Substitutions in a minibinder against a copper amine oxidase-like domain-containing protein

The target is a copper amine oxidase-like domain-containing protein from Eubacteriales.

Target sequence: MMKRYFKVLGLSLCIGLANTCVFAQEIQLVPTVAPVEKSEDLVSIHQINMDVAITRAEFIIAIINTTDTELIPIMDTHYAMPAMKKAEQLGLIDLKAYPIDTWSEIMPNEEKVEVLSKAMQNSHIDIGKVYTALSQILVEHVEVDGRLIDLKGLKISHNQGKVMLPIRAVAEAMGFKITWDADSYTCTLNNGSITSTVQVGFDSYHYSSVKAIGMSAPFSAGAAPRLIEGTLYVPVDYFSMFADSEVTNSTVSFTKK

Starting binder sequence: DEELLARIRRLLREIREDPGITPYDEEELREILELAARGKLKSAIKDLEAVAVVVKRRAARRA

The two are predicted to dock like this:
């Protein structure tokens, strides 16, 4: 009974070369996880004025407005309910810790920071857009043609995700005279060339030339004029008819057209 | 104060029953009622009168 035995003297040399190829193939299997890309916005959290008073509702609306969510108010509940529910869905808040009767109270700074921390960790939220949006609404000062406006103790407010300005101080700095009609709740602005009328509760804005027939096409600024303790507030975008605007360093800066 | 509070209650009812009311008006009512709770009754009445006009105008424009 003859056993054929092949001596493989070259096996030790071939084994040394084969091990290198096998290890290299495992390294090339890079994970297929494609994270959601974040915007390369230039605004950092340090450019956001966290000391600006804002309600929980309006802070959350500002964040949710950076998403594709359509916010349609529902009757018989808080106007921010769609935004607050979306924020819970995204893990930004827990509605059990945020009772509905607190949504219109001023948001503490520690809660703002906590929400932003959660937004930064959420792969479905573009944190750069959030910082940009908040830098545009968390404003404390107004300038007209490089001059700081004295708001005389009045504060900038927020409504429906819009920055709301006291109309008299800003309009007068732009060269308008203001006339108030208490019977119609109407404010008229006139600078000698242009007249504009705003009506409380009516989100429709236009101007007319004093010397010519006709008026501008009306537009929505996203919020109606609002009386707060006898002061008439309008959204920043109302003034777009008369000035270009830019927001930097918690300041809305108007340049008259 | 009793007369002012009675007027506030009437205005609130008129506003809440108006078909022109929106959820944004309900929030404004909450803020105005905080003024009243702080004793600013005359200011609250002025603000409520403005809301009453706004909701009536909105209802009329929908008609």
């Amino acid at each position: 009974m003859m056993k054929r035995y092949f001596k493989v003297l070259g096996l030790s040399l071939c084994i040394g070369l084969a091990n290198t190829c096998v290890f290299a193939q495992e390294i090339q299997l890079v994970p297929t996880v494609a994270p959601v890309e974040k915007s390369e916005d230039l605004v950092s959290i340090h450019q956001i004025n966290m000391d600006v008073a804002i309600t929980r509702a309006e802070f959350i609306i500002a964040i949710i407005n950076t998403t594709d969510t359509e916010l349609i108010p529902i009757m018989d509940t808080h106007y921010a309910m769609p935004a607050m529910k979306k924020a819970e869905q995204l893990g930004l808040i827990d509605l059990k810790a945020y009772p509905i009767d607190t949504w219109s109270e001023i948001m503490p700074n520690e809660e703002k920071v906590e929400v932003l921390s959660k937004a930064m960790q959420n792969s479905h939220i573009d944190i750069g857009k959030v910082y940009t949006a908040l830098s545009q609404i968390l404003v404390e000062h107004v300038e007209v043609d490089g001059r700081l406006i004295d708001l005389k103790g009045l504060k900038i407010s927020h409504n429906q995700g819009k920055v709301m300005l006291p109309i008299r101080a800003v309009a007068e700095a732009m060269g308008f005279k203001i006339t108030w009609d208490a019977d119609s709740y109407t404010c008229t602005l006139n600078n000698g060339s242009i007249t504009s009328t705003v009506q409380v509760g009516f989100d429709s804005y236009h101007y007319s030339s004093v010397k010519a027939i006709g008026m501008s096409a009306p537009f929505s600024a996203g919020a109606a004029p609002r009386l707060i303790e006898g002061t008439l507030y309008v959204p920043v975008d109302y003034f777009s008819m008369f000035a270009d605007s830019e927001v930097t360093n918690s300041t809305v800066s108007f340049t008259k057209k | 104060d009793e007369e002012l509070l009675a007027r506030i209650r009437r205005l609130l009812r008129e506003i809440r029953e108006d078909p022109g009311i929106t959820p944004y008006d309900e929030e404004e009512l909450r803020e105005i009622l905080e003024l009243a709770a702080r004793g600013k009754l005359k200011s609250a009445i002025k603000d409520l009168e403005a809301v009453a006009v706004v909701v009536k105008r909105r209802a009329a424009r929908r008609a």

All structures here are computed models, and every binding outcome is a prediction drawn from them, not a measurement.

Round 1. Q: Glu27, in binder helix 2, hydrogen-bonds to the target's His78 and Ser104 and rests against its Tyr79. If we introduce Glu27Pro, should we expect the binder to improve? A: No, expect a decline. The model cannot place this variant reliably. Proline removes the hydrogen-bonding carboxylate and probably distorts the helix. The starting design remains the parent, the best so far, on which we build.

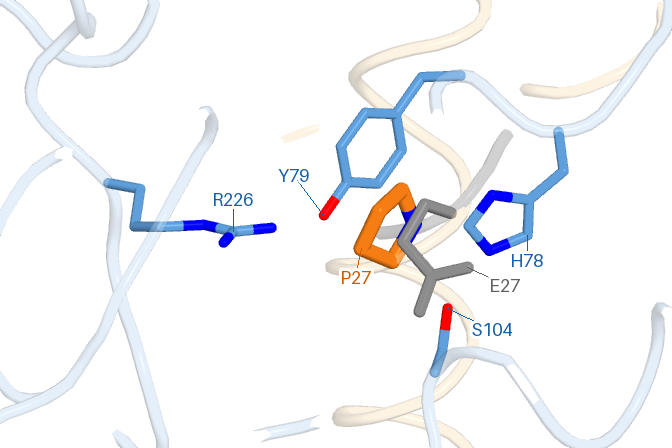
Glu27Pro, with the old side chain in gray, the new one in orange, and target residues His78, Tyr79, Ser104 and Arg226 in blue. Here and below, any dashes link polar atoms that lie close in one sampled model; only those that persist from model to model count as bonds in the text.

Round 2. Q: Arg58, in binder helix 3, only grazes the target's Gly201. After Arg58Phe, does predicted binding go down? A: Yes, it goes down, and no dependable pose emerges. So faint a contact does not explain the loss, though an exposed site may suit a charged side chain better than an aromatic ring.

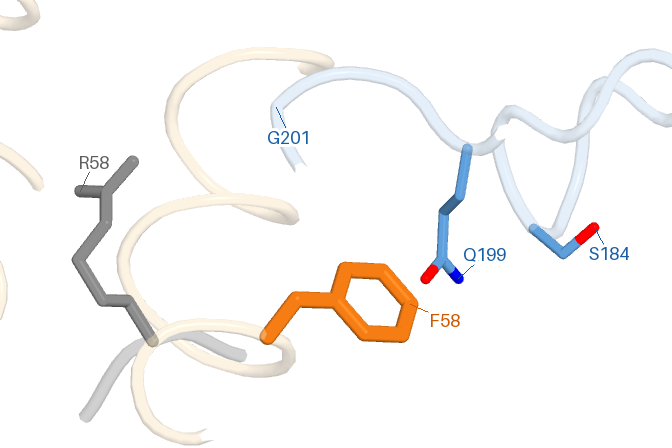
Arg58Phe, laid onto the parent's pose, near target residues Ser184, Gln199 and Gly201.

Round 3. Q: Glu26, in binder helix 2, has no lasting contact with the target. With Glu26Arg, would you predict a stronger or weaker binder? A: Stronger, the model says, and this becomes the parent. Arg26 just brushes target Met75 and Asp76, but the pose shifts. Binder Glu27, Glu28 and Lys46 gain packing against target His78, Arg226 and Gly230, respectively, while binder Pro23 leaves target Ile74 and binder Arg61 loses its hydrogen bond to target Gln199. Replacing a negative charge with a positive one near Asp76 may allow a better fit.

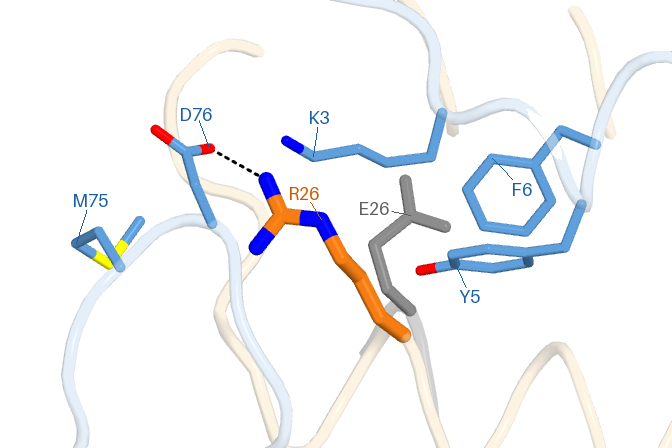
Glu26Arg, with the old binder laid onto the new pose, near target residues Met75 and Asp76.

Round 4. Q: Tyr24, in binder helix 2, lies against the target's Pro73, Tyr79 and Gln160. Does Tyr24Leu strengthen binding? A: No, predicted binding gets weaker. Leucine still meets Tyr79 and Gln160 but loses Pro73, and new packing between binder Arg30 and target Asp101 does not compensate. The longer aromatic side chain seems to span this patch better.

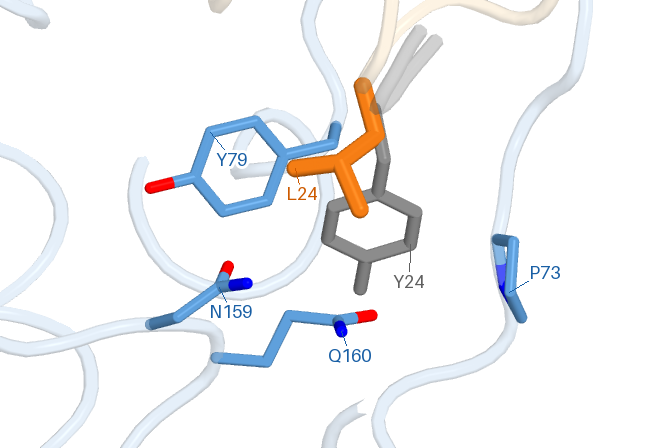
Tyr24Leu among target residues Pro73, Tyr79, Asn159 and Gln160.

Round 5. Q: Pro23, in binder helix 2, sits against the target's Met75 and Tyr79. Does Pro23Val lose or gain affinity relative to the parent? A: It is predicted to lose affinity, and its placement becomes uncertain. Proline's rigid ring may both fit this surface and set up the start of the helix.

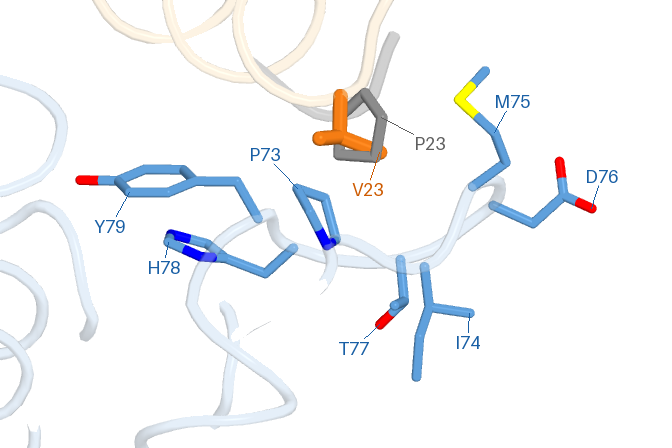
Pro23Val beside the target loop from Pro73 to Tyr79.

Round 6. Q: In binder helix 2, Glu27 contacts target His78 and Tyr79 and hydrogen-bonds to Ser104, while Arg30 skims target Asp101, Ser104 and Glu105. Should we expect Glu27Val/Arg30Lys to improve the binder? A: No, expect a steep decline, with no trustworthy pose. Valine cannot make glutamate's hydrogen bond, which is a plausible cause, but we cannot separate the effects of the two substitutions.

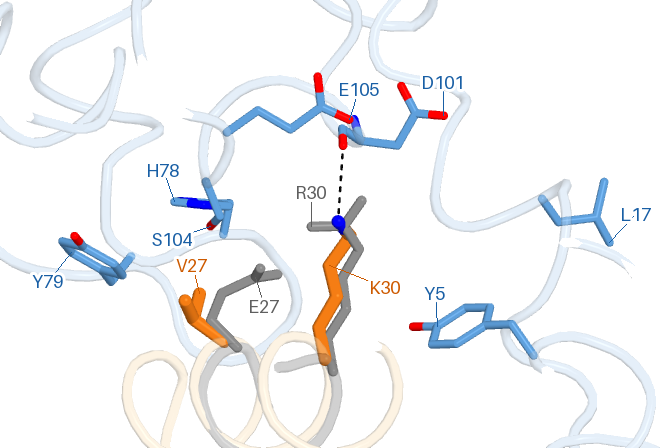
Glu27Val/Arg30Lys near target residues His78, Tyr79, Asp101, Ser104 and Glu105.

Round 7. Q: In binder helix 3, Asp47 touches target Leu227 and Glu229 and hydrogen-bonds to the backbone of Glu229 and Gly230, while Arg61 leans on target Phe202. After Asp47Lys/Arg61Met, does predicted binding go down? A: Yes, sharply, and the model finds no convincing arrangement. Lysine cannot accept hydrogen bonds as aspartate does, although the change at position 61 may also contribute.

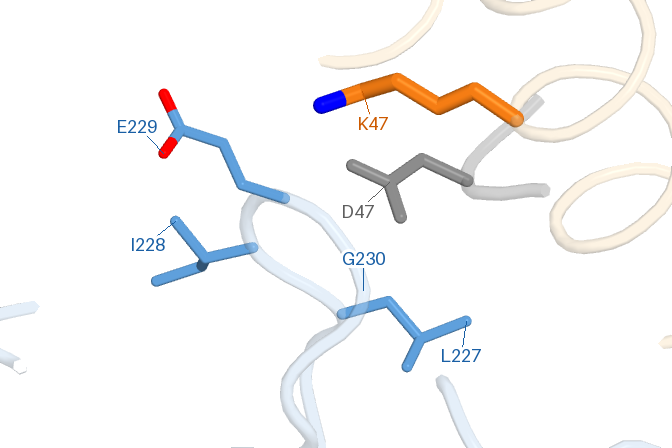
Asp47Lys beside target residues Leu227, Ile228, Glu229 and Gly230.

Round 8. Q: The parent's Asp47 still holds the target backbone at Glu229 and Gly230. With Asp47Val alone, would you call the result stronger or weaker? A: Much weaker, by prediction, and again without a reliable pose. This time position 47 is isolated. Valine's side chain offers the target loop no polar partner, suggesting that those hydrogen bonds anchor the binder.

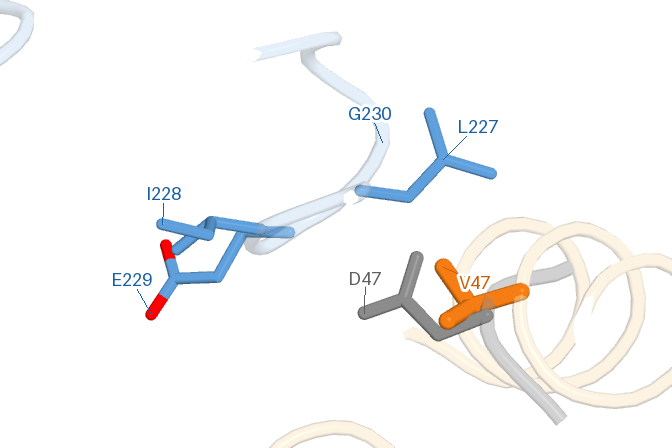
Asp47Val facing the target stretch from Leu227 to Gly230.

Round 9. Q: Arg30, in binder helix 2, makes only glancing contact with target Asp101, Ser104 and Glu105. Does Arg30Tyr strengthen binding? A: No, modelled binding gets far weaker, and the binder cannot be placed with confidence. Such light contacts hardly explain so large a loss. Arginine's charge may complement the two acidic residues, or the tyrosine ring may fit poorly.

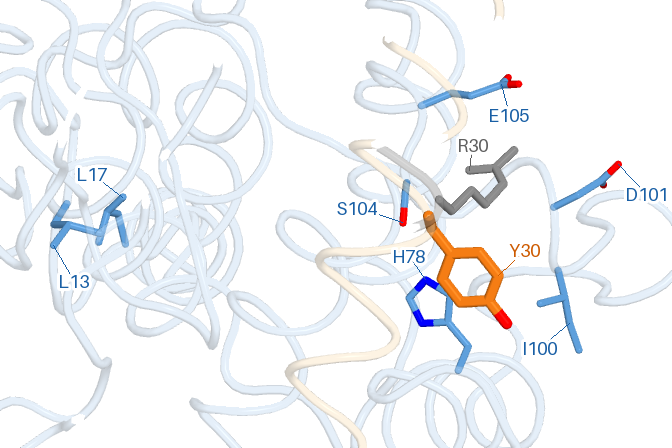
Arg30Tyr near target residues His78, Asp101, Ser104 and Glu105.

Round 10. Q: Val53, in binder helix 3, rests on the target's Tyr185. Can you tell me whether Val53Phe loses or gains affinity? A: It gains a great deal of predicted affinity and becomes the parent. Phe53 keeps Tyr185 and also reaches target Ser184 and Gln199, probably covering surface that valine leaves open. Binder Arg57 trades its hydrogen bond to the Ser184 backbone for one to Gln199 and settles against target Phe202, while binder Lys46 loses its packing with target Gly230.

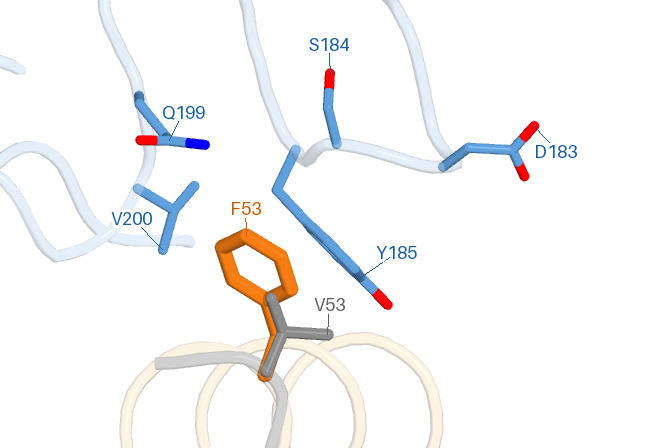
Val53Phe among target residues Ser184, Tyr185 and Gln199.

Round 11. Q: Glu49, in binder helix 3, scarcely reaches the target's Tyr185. If we introduce Glu49Lys, should we expect improvement? A: No, expect a decline. Lysine touches Tyr185 just as lightly. Elsewhere, binder Pro23 picks up target Pro73, and binder Ser43 loses its packing with target Glu229. The contacts at position 49 do not account for the result.

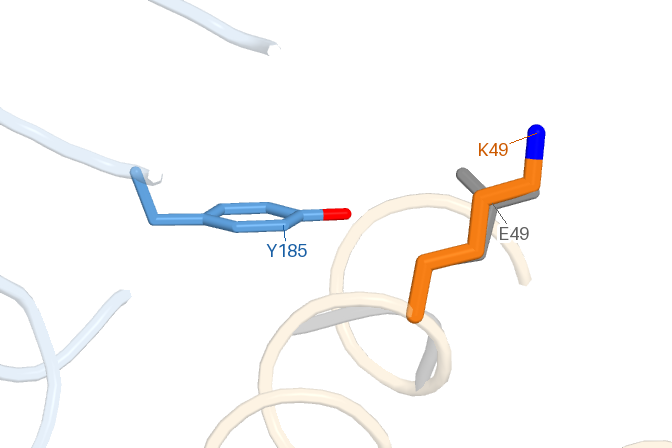
Glu49Lys, with the old binder laid onto the new pose, beside target Tyr185.

Round 12. Q: In binder helix 3, Glu49 grazes target Tyr185, while Arg57 hydrogen-bonds to target Gln199 and lies against Phe202. After Glu49Ile/Arg57Lys, does predicted binding fall? A: Yes, a long way. Ile49 still only grazes Tyr185, and Lys57 touches both of arginine's partners but lacks the hydrogen bond. Binder Pro23 gains target Pro73, while binder Ser43 loses packing with target Glu229, and binder Asp47 with target Leu227 and Ile228. The missing bond and looser packing may both matter, but neither substitution can be singled out.

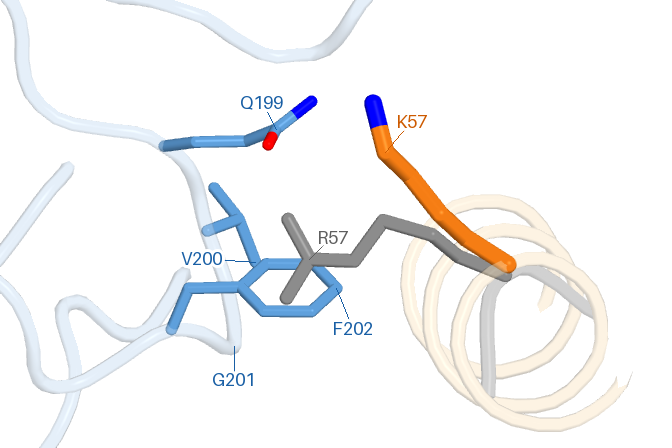
Arg57Lys beside target residues Gln199, Val200, Gly201 and Phe202.

Round 13. Q: In binder helix 3, Leu48 makes no persistent target contact, and Glu49 brushes target Tyr185. Would you call Leu48Ala/Glu49Lys a stronger or weaker binder? A: Stronger, as modelled, so both substitutions enter the parent. Their own contacts are essentially unchanged, but binder Lys46 now lies against target Leu227 and Gly230, and binder Asp47 leaves target Ile228. Since Glu49Lys alone hurts the same parent, Leu48Ala makes the difference, at least alongside Lys49. It may act indirectly, by changing how the binder's helices sit together.

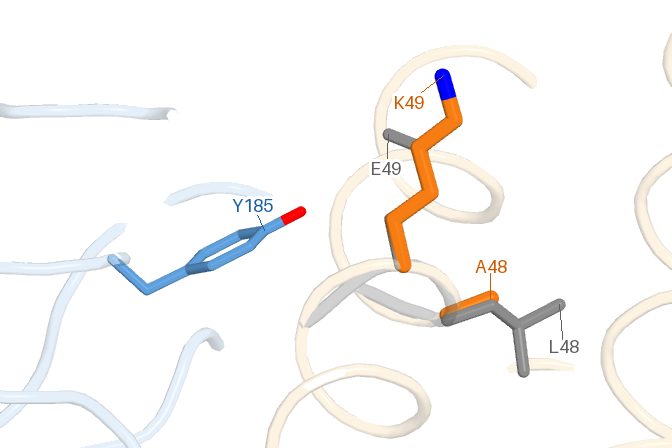
Leu48Ala/Glu49Lys shown with target Tyr185.

Round 14. Q: The binder's Phe53 covers target Ser184, Tyr185 and Gln199. Does the reversal, Phe53Val, strengthen binding in this parent? A: No, computed binding gets weaker. Valine retains only Tyr185, although binder Arg57 regains its hydrogen bond to the Ser184 backbone and its packing with Gln199. This supports the inference that the ring's wider reach matters.

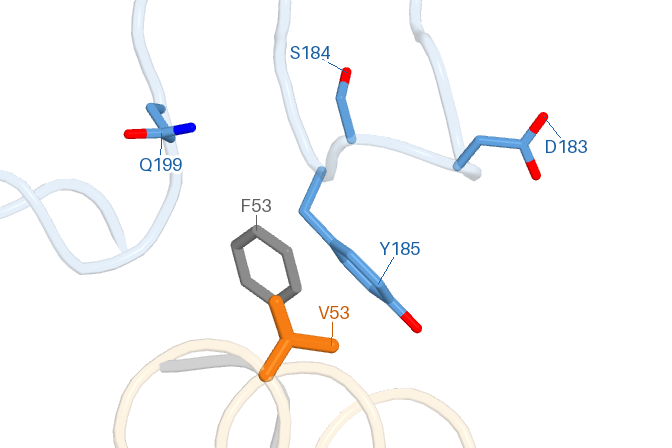
Phe53Val among target residues Asp183, Ser184, Tyr185 and Gln199.

Round 15. Q: Arg26, in binder helix 2, now hydrogen-bonds to the backbone of target Met75. Does Arg26Lys lose or gain affinity? A: Neither; predicted affinity is about level, and the parent keeps arginine. Lysine makes no stable target contact, so that bond appears dispensable. The benefit in round 3 more likely comes from adding positive charge or removing glutamate.

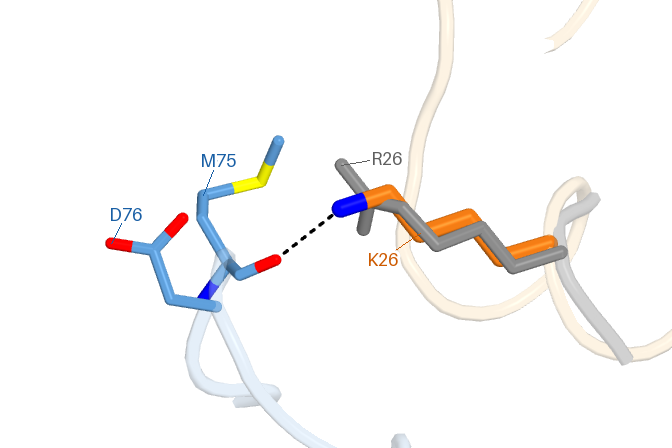
Arg26Lys near target residues Met75 and Asp76.

Round 16. Q: The binder's Glu27 lies against target His78 and Tyr79 and hydrogen-bonds to Ser104. If we introduce Glu27Asp, should we expect improvement? A: No, expect a large decline. Aspartate preserves the charge, the Ser104 bond and the Tyr79 contact, but loses His78. Charge alone is evidently insufficient, and glutamate's extra methylene probably lets it reach these partners together.

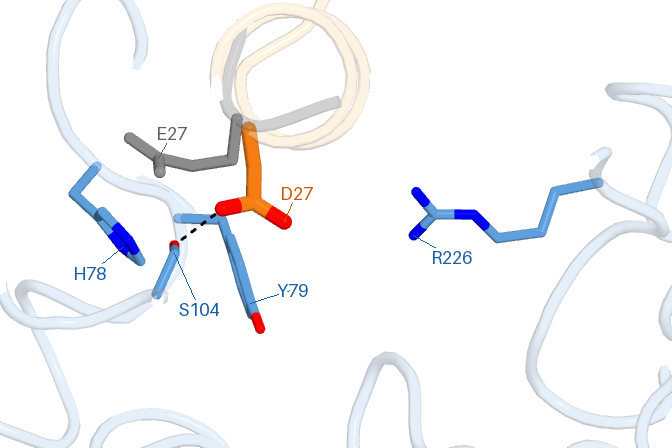
Glu27Asp with target residues His78, Tyr79, Ser104 and Arg226.

Round 17. Q: Ser43, in binder helix 3, touches target Glu229 and hydrogen-bonds to its backbone. After Ser43Asn, does predicted binding go down? A: No, it stays about level, and the parent is retained. Asparagine makes the same contacts, so either small polar side chain seems to serve.

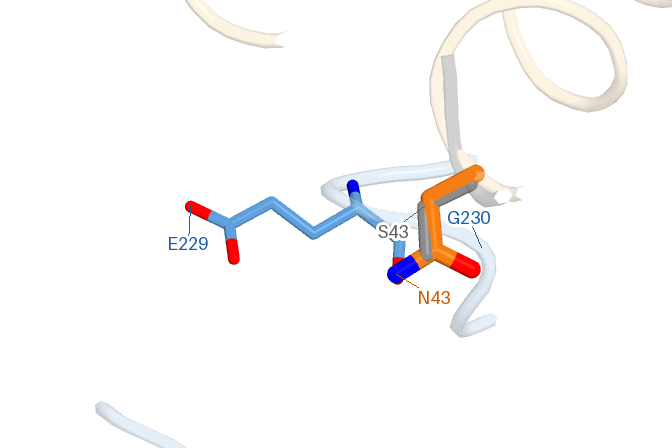
Ser43Asn beside target residues Glu229 and Gly230.

The best design is the parent from round 13, carrying Glu26Arg/Leu48Ala/Glu49Lys/Val53Phe. It is predicted to bind far better than the starting design, and its interface is modelled with confidence.

Final binder sequence: DEELLARIRRLLREIREDPGITPYDREELREILELAARGKLKSAIKDAKAVAFVVKRRAARRA

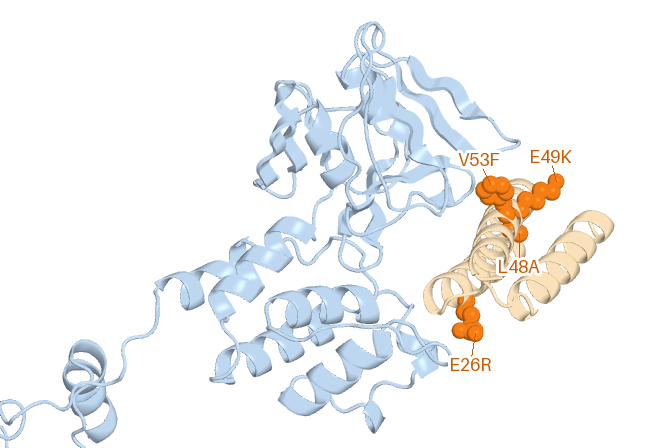
The whole final complex, with the target pale blue, the binder pale orange, and side chains that differ from the start as orange spheres.

What, then, does this target want? On binder helix 2, the predictions favor Pro23 and aromatic Tyr24 against the target loop around Tyr79, and the full length of Glu27 reaching target His78 and Ser104. They favor arginine or lysine at position 26, and Arg30, which in the final model hydrogen-bonds to the target's Ser104 backbone. Binder Glu28 and Glu31 form salt bridges with target Arg226, and binder Arg38 with target Glu229, though no round tests these.

On binder helix 3, the predictions favor Asp47 bonded to the target backbone at Glu229 and Gly230, a small polar residue at 43, and phenylalanine at 53 across target Ser184, Tyr185 and Gln199. Lys49 is favored together with Ala48, but not alone.

The predictions argue most strongly against shortening Glu27, replacing Asp47 with valine, putting tyrosine at 30, or combining Ile49 with Lys57. They also discourage Val23, Leu24 and Phe58 in the binder. Keeping a residue's charge does not make a substitution safe, and a residue that hardly meets the target can still change predicted binding.